Q: How does a binder grip a site where exposed aromatic and aliphatic side chains lie among charged ones? The target is a bacterial PD-(D/E)XK nuclease domain-containing protein.

Target sequence: MTPRNTRTGEVMERMVLPALQMGGYTVTRQKTIGTRFGVSKHNVDTFAIDHFGRPYLISLKWQQVSGTAEQKIPFEVVCLADAMMRNEEFFKAYLVLGGEGWRFKEFYLSGGLNTFLINADLVSIVSLERFVELANQGRL

Starting 75-residue minibinder: GDDDEEDALVRILREIRRWVENQARKDRRRADDRRDDSGDDRDAADWYRRISRNFKVVPDSDDDYDLDDHGRRDS

A: It has to cover greasy surface while accommodating the charges. All structures and outcomes here are computed, and none is measured in a laboratory.

Q: Would the binder mutant p.Ile16Tyr with p.Asp40Glu be a stronger or weaker candidate?

A: Far weaker, by prediction. Ile16, in the first helix, rests against target Gln71, Pro74 and Phe75, while Asp40 has no steady contact. The mutant has no reliable placement. Tyrosine may be too bulky, but neither substitution is isolated.

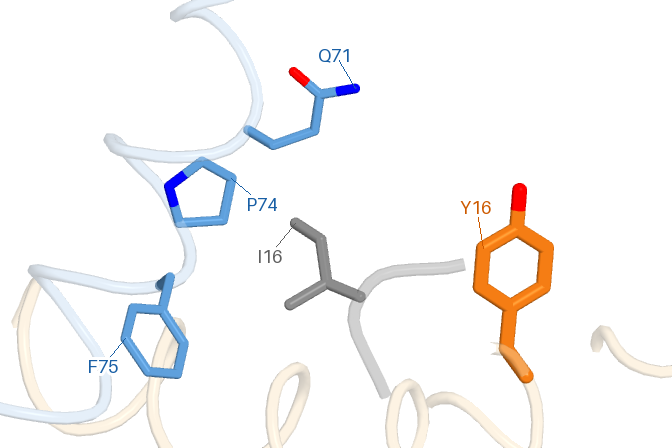
The p.Ile16Tyr substitution is laid onto the earlier pose, with the old side chain gray, the new orange, and target Gln71, Pro74 and Phe75 blue. The close-ups each come from a single predicted structure, whose polar contacts are dashed; the text follows the consensus of the predictions, so the two can differ.

Q: How does p.Ile12Met change affinity?

A: It sharply lowers predicted affinity. First-helix Ile12 touches target Phe104. With methionine the pose is uncertain, so contacts do not explain the loss.

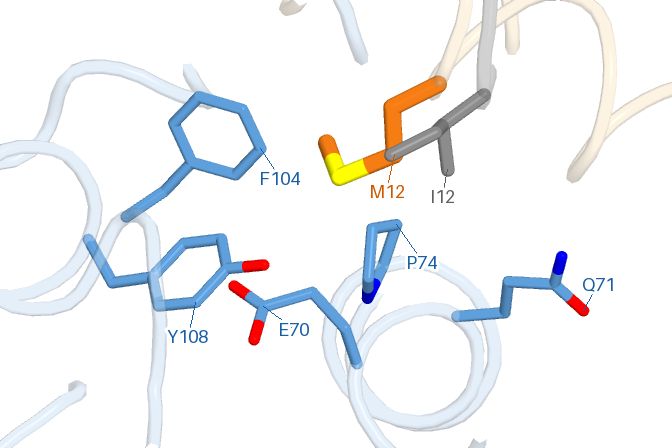
The p.Ile12Met substitution appears with target Glu70, Gln71, Pro74, Phe104 and Tyr108.

Q: Which binds more strongly, p.Leu9Ala or the running best?

A: The running best, by a wide predicted margin. First-helix Leu9 meets target Phe104 and Phe107. Alanine probably cannot reach those rings, and no convincing complex emerges.

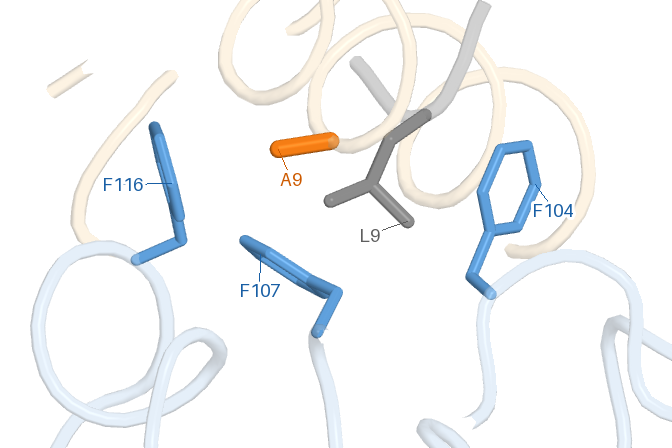
The p.Leu9Ala substitution appears with target Phe104, Phe107 and Phe116.

Q: Would p.Trp19Leu be stronger or weaker?

A: Much weaker as modelled, with no dependable pose. First-helix Trp19 lies against target Phe75, and leucine may offer too little surface to replace its broad ring.

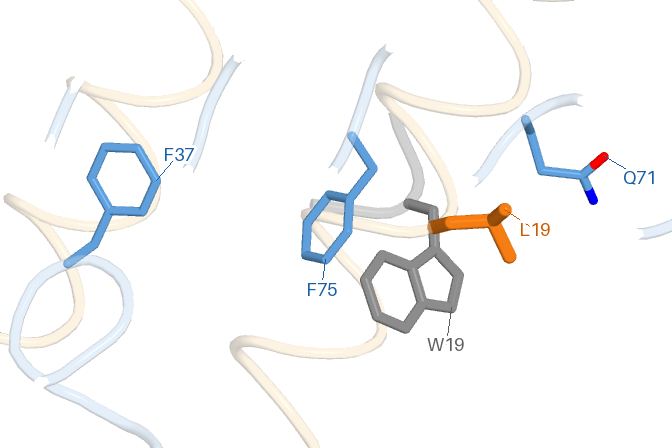
The p.Trp19Leu substitution appears with target Phe37, Gln71 and Phe75.

Q: What does p.Glu5Arg do to affinity?

A: Predicted affinity falls steeply. Glu5, early in the first helix, forms a salt bridge with target Arg103. Arginine plausibly turns attraction into repulsion, and the binder's placement becomes uncertain.

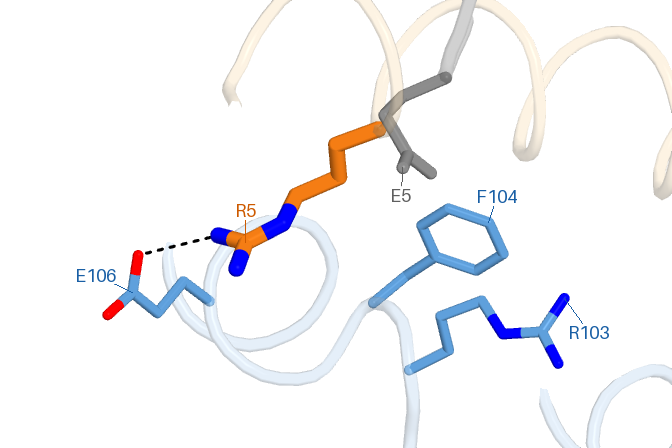
The p.Glu5Arg substitution appears with target Arg103, Phe104 and Glu106.

Q: How does p.Ile16Leu with p.Lys56Arg rank against the running best?

A: It is predicted to bind more strongly, and both substitutions carry forward. Leu16 keeps target Pro74 and Phe75, while binder Ile12 takes over contact with target Gln71. In the loop after the second helix, Arg56 retains lysine's backbone hydrogen bond with target Phe116, but bonds to the backbone of target Thr115 instead of Asn114. Either substitution could be responsible.

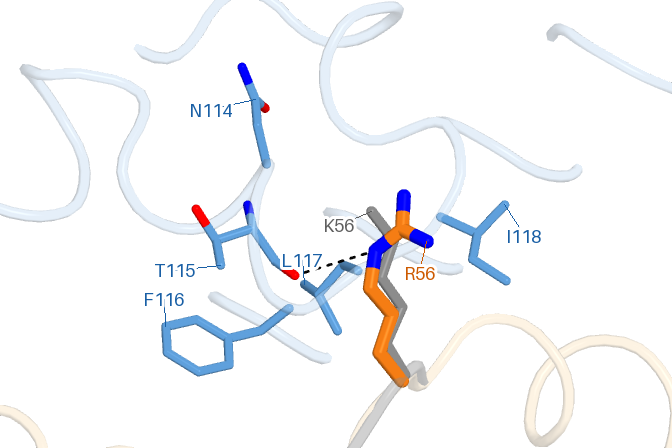
The p.Lys56Arg substitution appears with target residues Asn114 through Ile118.

Q: Is p.Asn54Asp a stronger or weaker candidate?

A: Far weaker, the prediction says, with no settled pose. Asn54 ends the second helix, its backbone bonded to that of target Ile118. Aspartate could keep that bond, so repulsion from nearby target Asp82 is a likelier cause.

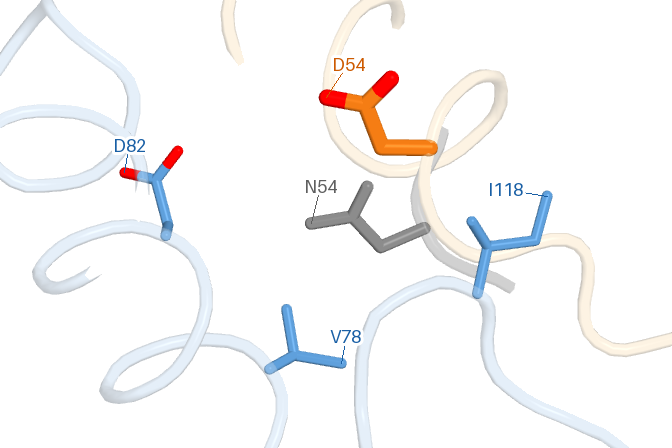
The p.Asn54Asp substitution appears with target Val78, Asp82 and Ile118.

Q: How does p.Ala44Arg affect affinity?

A: It raises predicted affinity and joins the running best. Second-helix Ala44 only grazes target Val39, and arginine finds no steady partner, so the contacts leave this gain unexplained.

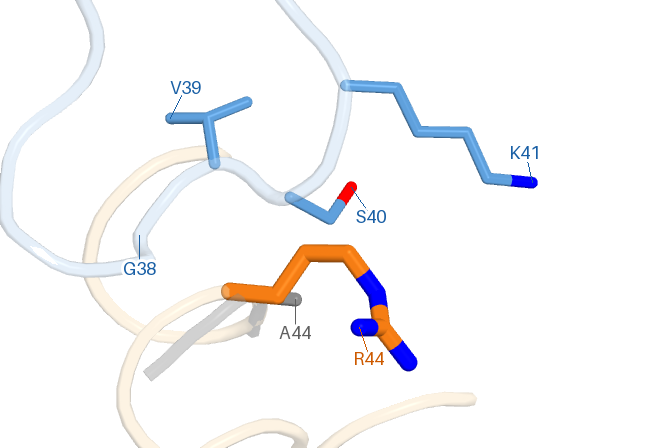
The p.Ala44Arg substitution appears with target Gly38, Val39, Ser40 and Lys41.

Q: Where does p.Leu16Tyr with p.Trp19Phe rank?

A: Far below the running best in predicted binding. Both original residues touch target Phe75, and the mutant cannot be placed reliably. Tyrosine at 16 again accompanies a loss, though shrinking Trp19 could also explain it.

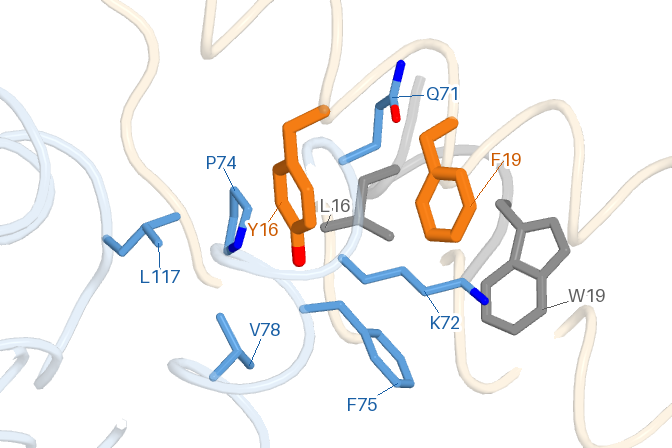
The p.Leu16Tyr and p.Trp19Phe substitutions appear with target residues including Gln71, Pro74 and Phe75.

Q: Would p.Glu5Lys with p.Tyr48Glu be stronger or weaker?

A: Much weaker by prediction, without a trustworthy pose. Glu5 pairs with target Arg103 and touches Phe104; second-helix Tyr48 brushes target Phe75. Charge reversal at 5 is again suspect, but glutamate near an aromatic surface may contribute.

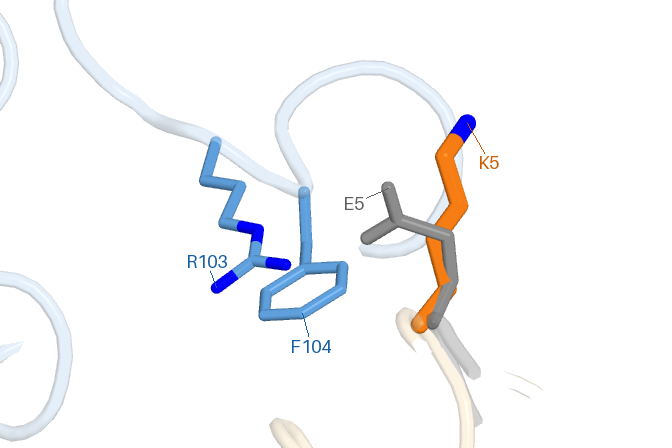
The p.Glu5Lys substitution appears with target Arg103 and Phe104.

Q: How does p.Ile12Met with p.Asn54Tyr change affinity?

A: Predicted affinity rises, and both carry forward. Met12 keeps isoleucine's contacts with target Gln71 and Phe104, adding Glu70 and Pro74. Tyr54 retains the backbone bond to target Ile118, lies across target Val78, Ala81 and Asp82, and hydrogen-bonds to that aspartate. Elsewhere, binder Arg44 and Tyr48 gain target Phe37, binder Trp19 leaves target Phe75, and binder Trp47 gains target Arg36 but loses its hydrogen bond to Asp82.

Methionine alone fares badly in the starting design, so tyrosine may drive the gain. The background has changed too, however, and neither substitution can take sole credit.

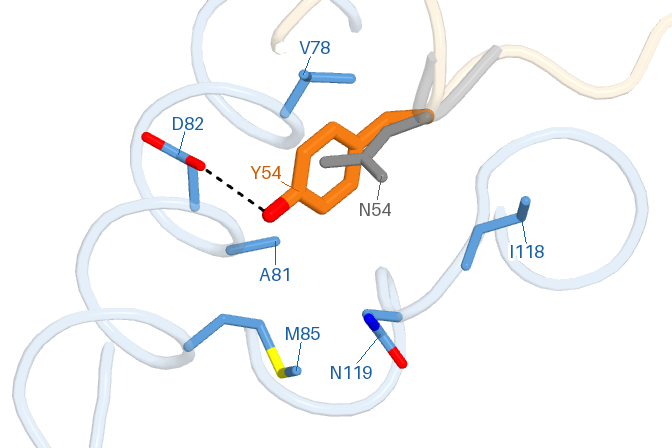
The p.Asn54Tyr substitution appears with target residues including Val78, Ala81, Asp82 and Ile118.

Q: Which binds more strongly, p.Arg73Leu or the running best?

A: Neither; their predicted binding is about equal, so Arg73 stays. Neither side chain steadily touches the target from this position in the binder's tail.

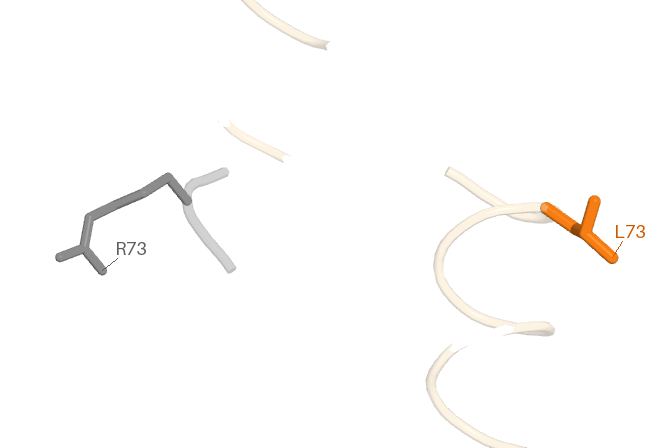
The p.Arg73Leu substitution is shown with the old binder laid onto the new pose.

Q: Would p.Ile51Tyr make a stronger or weaker candidate?

A: A far weaker one, as computed. Second-helix Ile51 sits against target Val78 and Asp82. A long aromatic ring may not fit there, and no clear binding arrangement emerges.

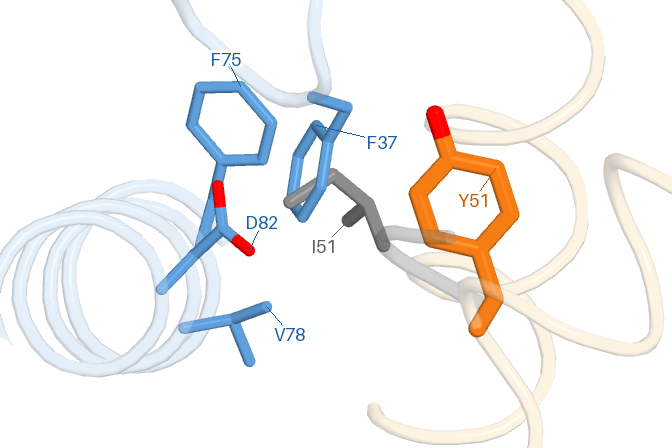
The p.Ile51Tyr substitution appears with target Phe37, Phe75, Val78 and Asp82.

Q: What does p.Arg73Leu with p.Asp74Leu do to affinity?

A: Predicted affinity is about unchanged, and neither is kept. Both tail positions lack steady contacts before and after. Binder Tyr54 gains packing against target Ile118, while binder Asp43 loses target Gly38.

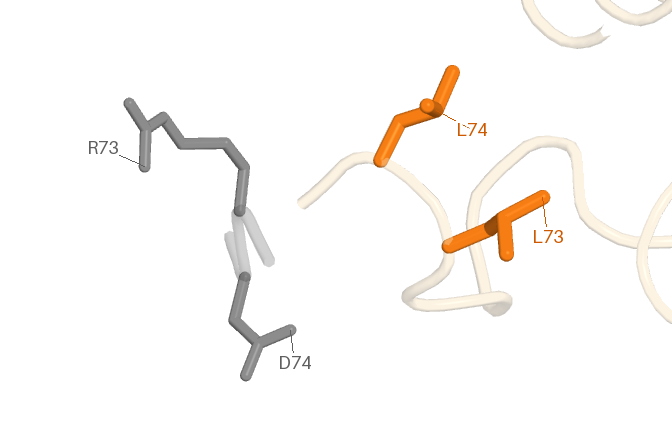
The p.Arg73Leu and p.Asp74Leu substitutions are shown with the old binder laid onto the new pose.

Q: How does p.Asp74Leu alone rank?

A: About level with the running best in predicted binding, so Asp74 stays. The position still has no steady partner. Binder Glu5, Trp19 and Tyr54 gain packing against target Phe104, Phe75 and Ile118 respectively, without evident benefit.

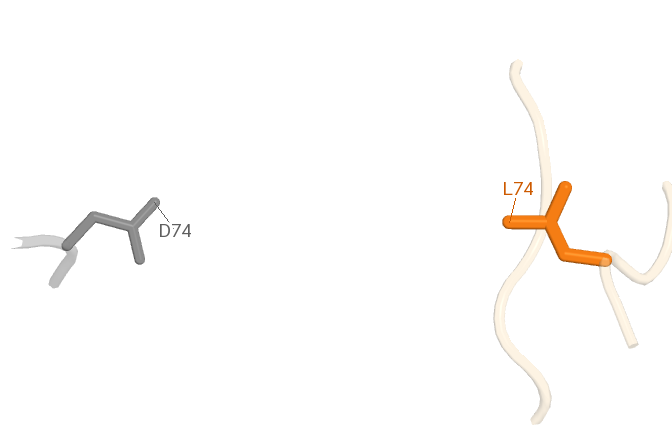
The p.Asp74Leu substitution is shown with the old binder laid onto the new pose.

Q: Is p.Tyr48Phe with p.Ile51Gly stronger or weaker?

A: Far weaker in prediction, with its placement unresolved. Tyr48 touches target Phe37, and Ile51 covers target Val78 and Asp82. Glycine removes a side chain and tends to destabilize helices, making it the likelier cause, though it is not isolated.

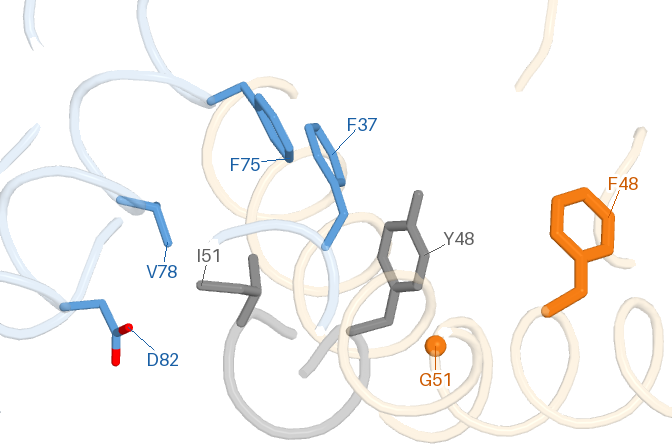
The p.Ile51Gly and p.Tyr48Phe substitutions are laid onto the earlier pose beside target Phe37, Phe75, Val78 and Asp82.

Q: How does p.Met12Thr with p.Val20Phe change affinity?

A: Expected affinity drops greatly, and the pose becomes unreliable. Met12 spans target Glu70, Gln71, Pro74 and Phe104; first-helix Val20 meets target Phe75. Short, polar threonine may leave a gap, phenylalanine may crowd the interface, or both.

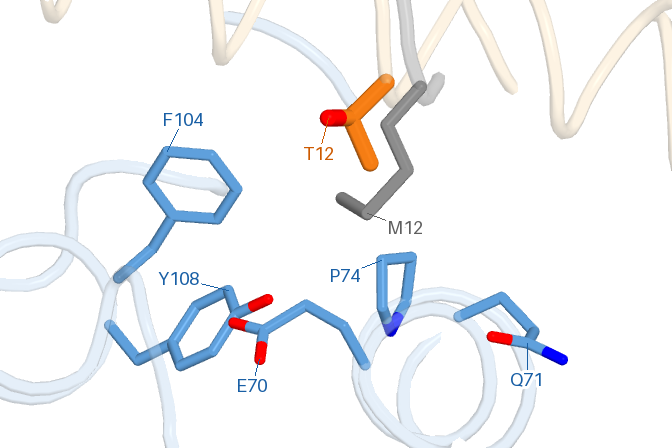
The p.Met12Thr substitution appears with target Glu70, Gln71, Pro74, Phe104 and Tyr108.

Q: Which design is best overall?

A: The one carrying p.Ile12Met, p.Ile16Leu, p.Ala44Arg, p.Asn54Tyr and p.Lys56Arg. Its predicted binding is far better than the starting design's, and its interface is modelled confidently.

Final sequence: GDDDEEDALVRMLRELRRWVENQARKDRRRADDRRDDSGDDRDRADWYRRISRYFRVVPDSDDDYDLDDHGRRDS

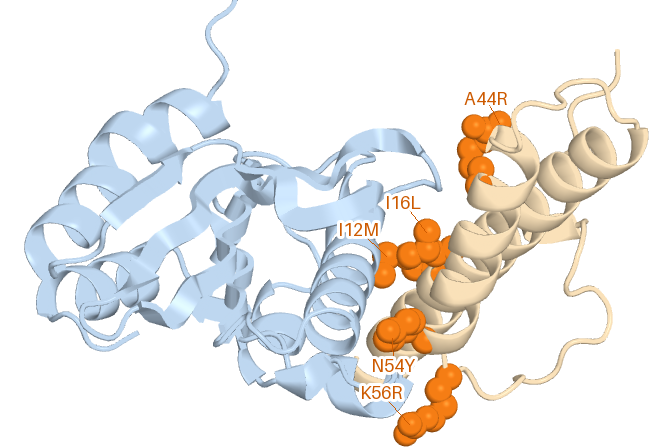
The final complex shows the target in pale blue and the binder in pale orange, with side chains that differ from the start as orange spheres.

Q: What does this target want from a binder?

A: The predictions favor a hydrophobic first-helix face, with Leu9, Met12, Leu13, Leu16 and Val20 covering target Pro74, Phe75, Phe104, Phe107 and Phe116. Methionine at 12 is favored only alongside other substitutions. On the second helix, Trp47 and Tyr48 meet target Phe37, while aliphatic Ile51 and aromatic Tyr54 cover target Val78 and Asp82. Arginine is preferred to alanine at 44, for unclear reasons.

Polar contacts frame this surface: binder Glu5 pairs with target Arg103, binder Arg50 with target Asp82, and the binder backbone at 54 and 56 with target Ile118 and Phe116.

In the binder, the predictions disfavor positive charge at 5, aspartate at 54, smaller side chains at 9 or 19, and tyrosine at 51. Tyrosine at 16, glycine at 51, threonine at 12 and phenylalanine at 20 are suspect only from paired substitutions. Leucines at tail positions 73 and 74 bring no predicted gain.